The target was the methylated-DNA-[protein]-cysteine S-methyltransferase DNA binding domain-containing protein from Bacteroidota.

Target sequence: MIPRNPTEAQRNFFQEVHEVVRLVPAGRVTTYGAIAHYLGARHGARMVGWAMMAAHTADGYVPAHRVINRNGQLTGRLHFATPTAMQEALEAEGVRVIEDEVQEFKRLFWDPTAELE

Starting nanobody (VHH) binder, numbered sequentially: EVQLVESGGGVVQPGRSLRLSCAASGFTLSDSFMHWVRQAPGKGLEWIGNIESDGDTLYNPSLKSLVTISRDDSTNTLYLQMNSLRAEDTAIYYCAKDDNPDSDSDFQGGFDYWGKGTLVTVSS

In silico complex, binder last:
Amino acid sequence: MIPRNPTEAQRNFFQEVHEVVRLVPAGRVTTYGAIAHYLGARHGARMVGWAMMAAHTADGYVPAHRVINRNGQLTGRLHFATPTAMQEALEAEGVRVIEDEVQEFKRLFWDPTAELE
Amino acid sequence: EVQLVESGGGVVQPGRSLRLSCAASGFTLSDSFMHWVRQAPGKGLEWIGNIESDGDTLYNPSLKSLVTISRDDSTNTLYLQMNSLRAEDTAIYYCAKDDNPDSDSDFQGGFDYWGKGTLVTVSS
């Protein structure tokens, strides 16, 4: 994506993050860092995290519960309506979570760089 | 010791404007990335935007036209100007200090320091 101006480039990054997250399959998870790496070096995992804190007001559905940190932890849970909403959404898709950590993370990991051409 | 105290909240009518303040002590605002975040009733945290140490701002695209973040380095105070307020803007508003803004750090879901917040209620 070639930015037209700094403000438009910033909006485009959040939209790009949300578009990648929409492609994460149910029952799979990805990380803030993996999304950042896929979208290039402009912004890192923390900026992807800010984009996910904007996901609930984005145009269109964003399966924000499928994005976790590099250690498999539900660090984004506070941007959900209740303290357990993120875990409940993952469990509804067959993803086990114990003490805010996704079980079998390595098996369930969906890397956009590997999965998308 | 780092402290952040938000103020300026209250009950306002829809369509009005409101400016929130965040008084910072224990550090210099211009040395840090500062954020505004809000939490509406029954909702999770929503990121509003930030101001970087050099003064550059970045905003949540959904709020871009409605908010402005600024700071006054002489009083070490961060501001959030909100315009055309709507009922959905009812929330507790927090300022937060982010000491580790870099791309390589993992997202930890929170900030190093933030205050108790200030309540804004938009009601007719």

All structures and changes in binding described here were predicted by computation, and none was measured.

The first mutant, D106I in the binder's CDR3, had weaker predicted binding than the starting design. The aspartate had rested against target N69 and R70 and hydrogen-bonded to the R70 backbone, whereas isoleucine lay against target R46 and W50 in a shifted pose. Backbone hydrogen bonds from binder G44 and L45 to target F80 and L78 also disappeared, suggesting that the polar contact had helped position the whole binder.

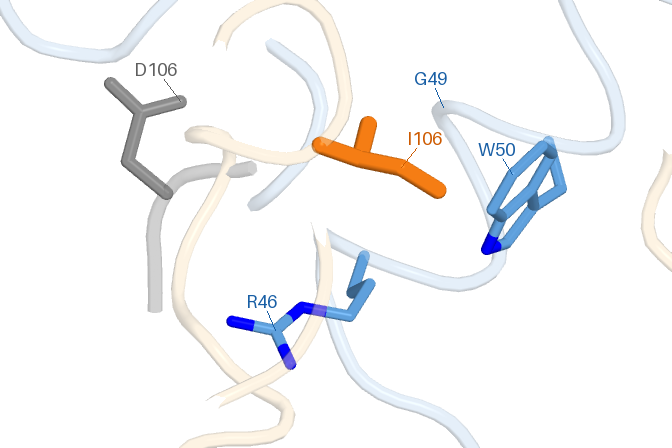
D106I near target R46, G49 and W50, with the old binder laid onto the new pose (old side chain gray, new orange, target residues blue). Here and below, any dashes link polar atoms that lie close in one sampled model; the text counts only contacts that most of the models share.

Combining D106G and G109L in CDR3 made predicted binding far weaker. No reliable pose emerged. Glycine removed the side chain that had reached target R70, and leucine may have crowded target T75 and L78, which binder G109 had only grazed, but the two effects could not be separated.

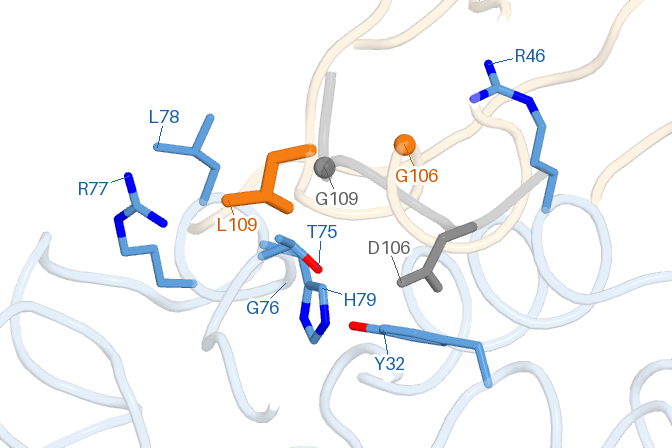
D106G and G109L laid onto the earlier pose, with target Y32, R46 and T75 to H79.

With Q108W in CDR3, predicted binding was also far weaker. The glutamine had made only glancing contact with target N69 and T75, yet the mutant could not be placed with confidence. A bulky indole may have been a poor match for this polar patch.

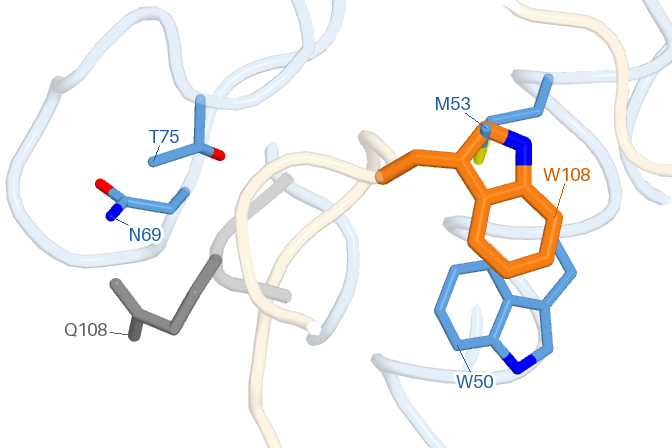
Q108W laid onto the earlier pose, with target W50, M53, N69 and T75.

The binder replacements T57S in CDR2 and G109D in CDR3 together gave far weaker predicted binding. Binder T57 had made no persistent contact, and the mutant's pose was uncertain. Losing a small, flexible glycine beside target T75 was a plausible cause, although neither replacement was tested alone.

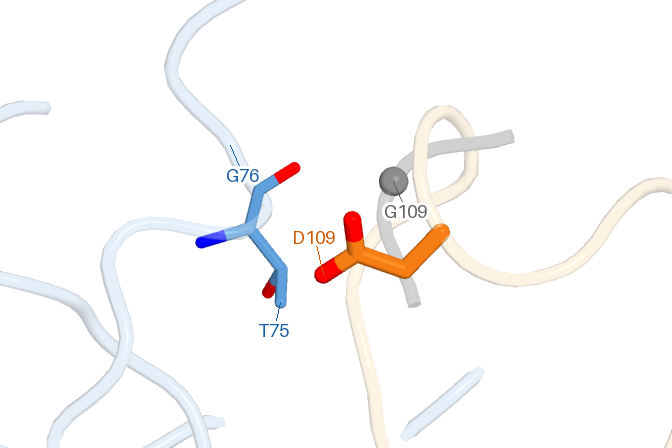
G109D laid onto the earlier pose, with target T75 and G76.

D106S in CDR3 weakened predicted binding. The model gave no dependable pose. Serine can form hydrogen bonds, but it is shorter than aspartate and uncharged, so polarity alone seemed insufficient beside target N69 and the positively charged R70.

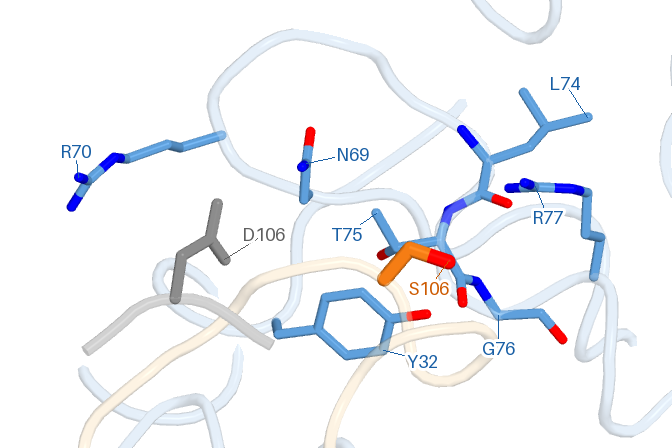
D106S laid onto the earlier pose, with target residues including N69, R70 and T75.

A mutant with adjacent CDR3 tryptophans, S105W and D106W, was predicted to bind more weakly. Binder S105 had only brushed target A45 and R46, and the new contacts could not be established. Loss of the aspartate was again a possible explanation, since every mutant lacking it had fared worse.

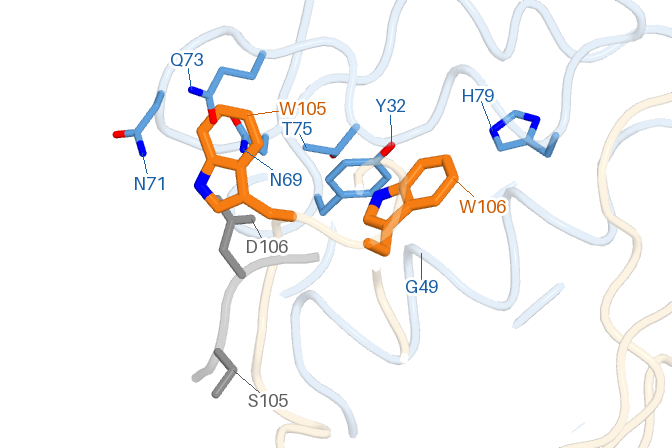
S105W and D106W laid onto the earlier pose, with target residues including Y32, N69 and T75.

Pairing S105W with F107L, also in CDR3, left predicted binding essentially unchanged. Binder F107 had sat against target Y32, R46, G49 and M53, with its backbone hydrogen-bonded to target T75. In a shifted pose, binder W105 took over those contacts and reached target W50, while the leucine merely skimmed target T75, R77 and L78. One aromatic ring apparently stood in for another. The starting design remained the current lead.

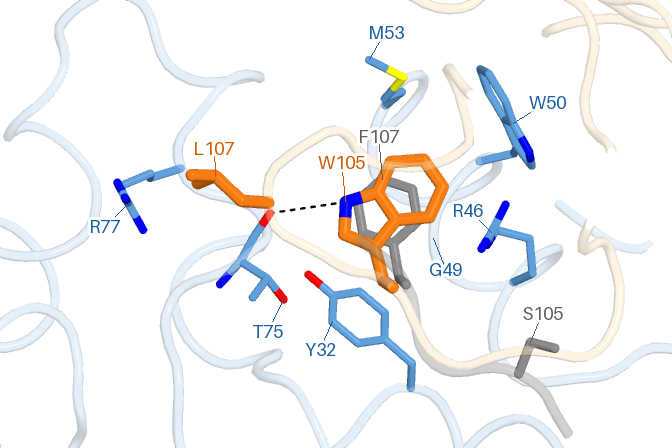
S105W and F107L near target Y32, R46, W50, M53 and T75, with the old binder laid onto the new pose.

E52D in CDR2 together with N100F in CDR3 strengthened predicted binding. Neither acidic residue at binder position 52 made a lasting contact. Binder N100 had scarcely reached target R46, whereas F100 hydrogen-bonded to it through its own backbone, which suggested a change in loop conformation. Binder G44 lost its bond to target F80, and binder F107 its contact with target R46. Neither replacement could be credited alone, and both were carried forward in the current lead.

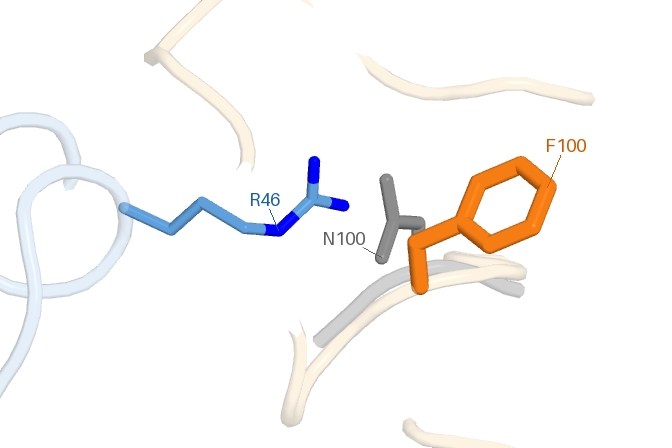
N100F beside target R46.

When F107Y was added in CDR3, predicted binding became stronger. The pose shifted, and the ring stayed against target Y32 and G49 while exchanging M53 and H79 for A45 and R46. Its backbone bond to target T75 was lost, as was the bond from binder D106 to the target R70 backbone. Elsewhere, binder L45 and N60 gained hydrogen bonds to target H79 and T57, respectively, and binder N50 met target W50. Tyrosine's more polar ring may have favored this seating, although no hydrogen bond from its hydroxyl was evident. This mutant became the current lead.

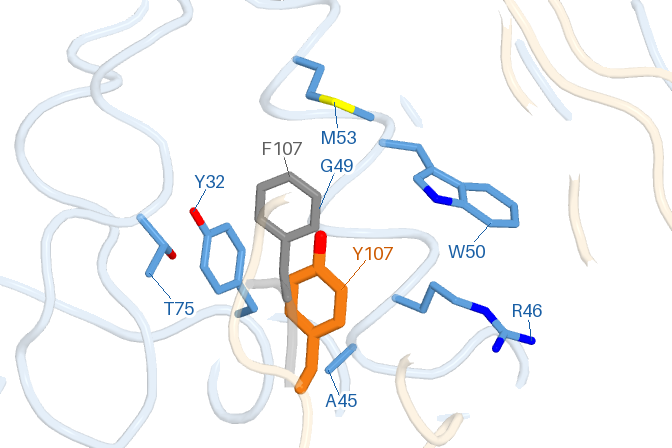
F107Y among target Y32, A45, R46, G49, W50, M53 and T75.

F33L in CDR1 gave weaker predicted binding than the current lead. Phenylalanine had lain against target R46 and W50, but leucine reached only W50. Binder N50 and D98 also lost their interactions with target W50, and binder Q108 its hydrogen bond to target N71. These losses may have outweighed new packing between binder F100 and target R46.

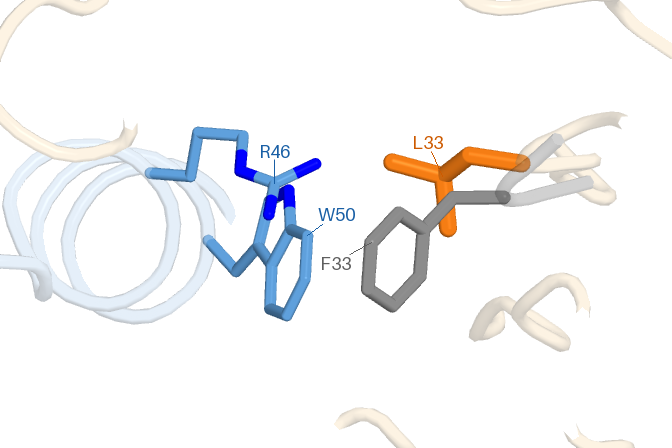
F33L beside target R46 and W50.

For the CDR3 pair D102Y and Q108D, predicted binding was far weaker. In the current lead, binder Q108 hydrogen-bonded to target N69 and N71 through its side chain, and to N69 and T75 through its backbone. Aspartate kept none of these bonds as the pose shifted. At binder position 102, a faint contact with target R46 gave way to tyrosine packing against target M47.

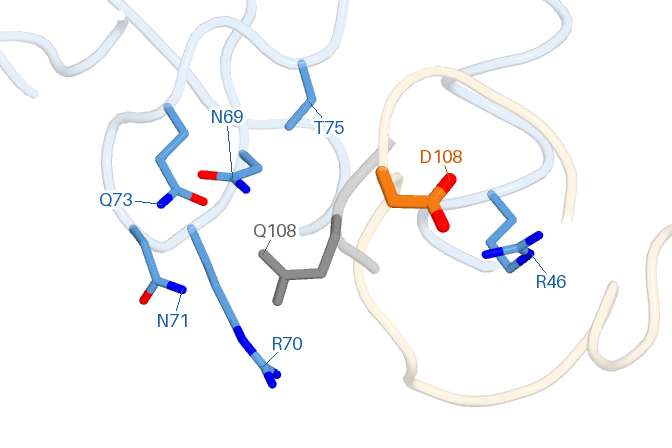
Q108D in the double mutant, with target R46, N69, R70, N71, Q73 and T75.

Q108D alone weakened predicted binding, though less severely. The hydrogen bonds again vanished, leaving only a marginal contact with target T75, and binder L45 lost its hold on target H79 as the pose moved. Aspartate is shorter than glutamine and lacks its amide donor, which probably kept it from bridging the target asparagines.

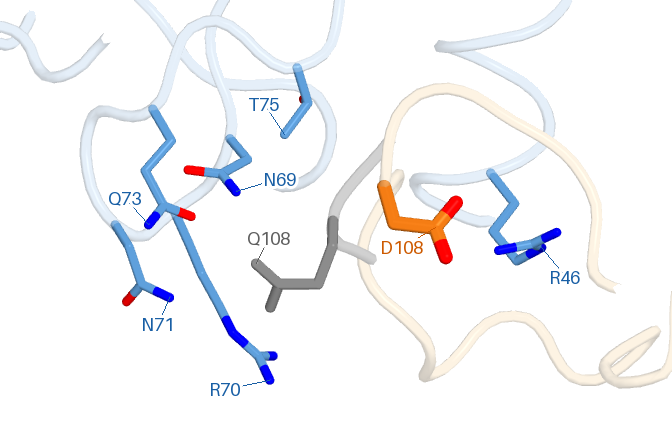
Q108D alone, with target R46, N69, R70, N71, Q73 and T75.

On its own, D102Y made predicted binding far weaker. The aspartate had grazed target R46, and the tyrosine did no more than graze target H43. Binder L45, N50 and Y107 lost contact with target H79, W50 and A45, respectively, although binder D106 regained its bond to the target R70 backbone. Removing a negative charge near target R46 may have mattered, but the local contacts did not explain so large an effect.

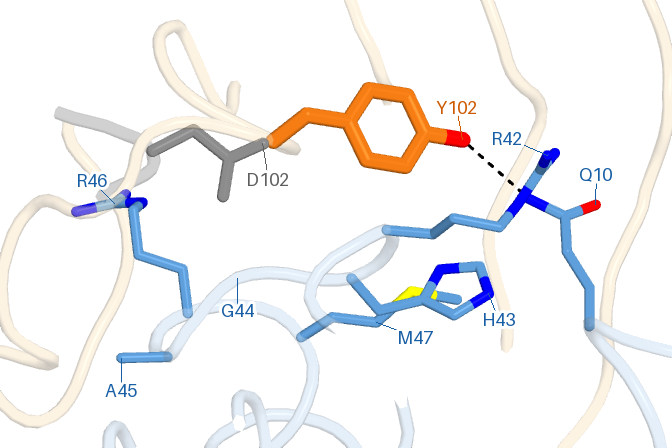
D102Y with target Q10 and R42 to M47.

The CDR3 reversion F100N, combined with G109N, led to far weaker predicted binding. Binder F100 had supplied a backbone bond to target R46, and binder G109 had lightly touched target T75. No trustworthy pose was obtained for the mutant. The result resembled those of the other mutants lacking G109, though the reversion could also have contributed.

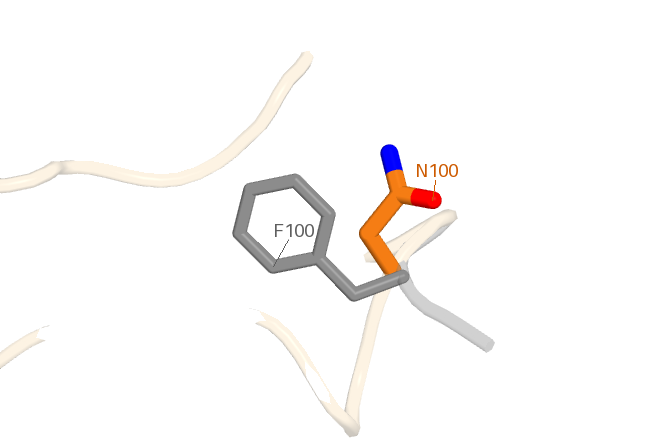
F100N laid onto the earlier pose, with no target residue close enough to be drawn.

With F33L in CDR1 and F100S in CDR3, predicted binding was stronger. Here the leucine reached both target R46 and W50, and serine kept the backbone bond to R46, showing that this bond needed no aromatic ring. Binder S103 gained a backbone-to-backbone bond with target A45, while binder D98 lost its bond to target W50. Because F33L alone had been unfavorable, serine evidently helped in that background, perhaps by letting CDR3 settle differently. F100S was not tested alone, and both replacements were kept.

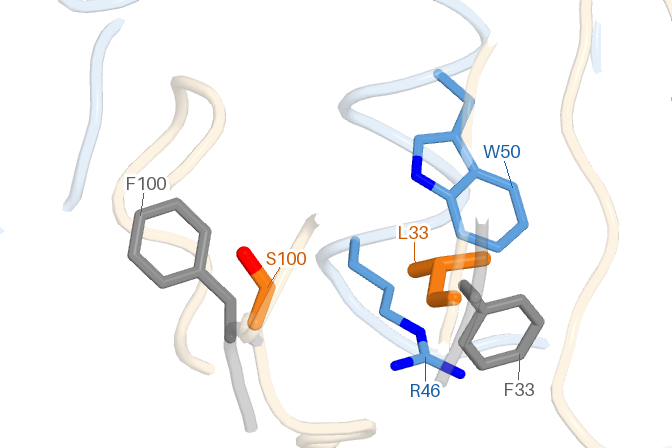
F33L and F100S beside target R46 and W50.

This mutant was the best design overall. It carried F33L, E52D, N100S and F107Y relative to the start, with far stronger predicted binding and a confidently modelled interface.

Final sequence: EVQLVESGGGVVQPGRSLRLSCAASGFTLSDSLMHWVRQAPGKGLEWIGNIDSDGDTLYNPSLKSLVTISRDDSTNTLYLQMNSLRAEDTAIYYCAKDDSPDSDSDYQGGFDYWGKGTLVTVSS

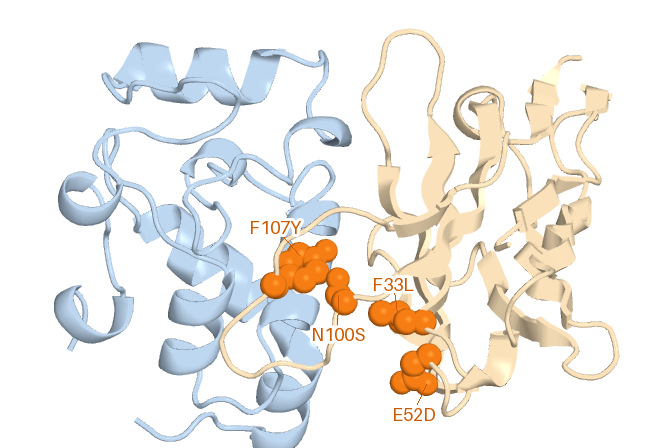
The final complex, with the target pale blue, the binder pale orange and side chains that differ from the start as orange spheres.

Overall, the predictions favored a binder that covered the target's helical surface at F14, W50, M53 and A54 with largely aromatic and aliphatic side chains, notably binder L33, H35, W47, L58, P61 and F111. The framework also supplied hydrogen bonds, from the binder L45 backbone to target L78 and H79, and from binder N60 and S62 to target T57.

In CDR3, the predictions favored an aromatic ring against target Y32 and G49, best supplied by binder Y107. They also favored aspartate at 106 for a salt bridge with target R70, glutamine at 108 for hydrogen bonds with target N69 and N71, and aspartate at 102 near target R46. Serines at binder positions 100 and 103 engaged target R46 and A45 through their backbones, and leucine at 33 was favored only alongside S100. The changes to avoid were removal of the binder's acidic side chains at 102 or 106, a bulky or shorter acidic residue at 108, and probably replacement of G109, although that glycine was only ever changed together with another residue.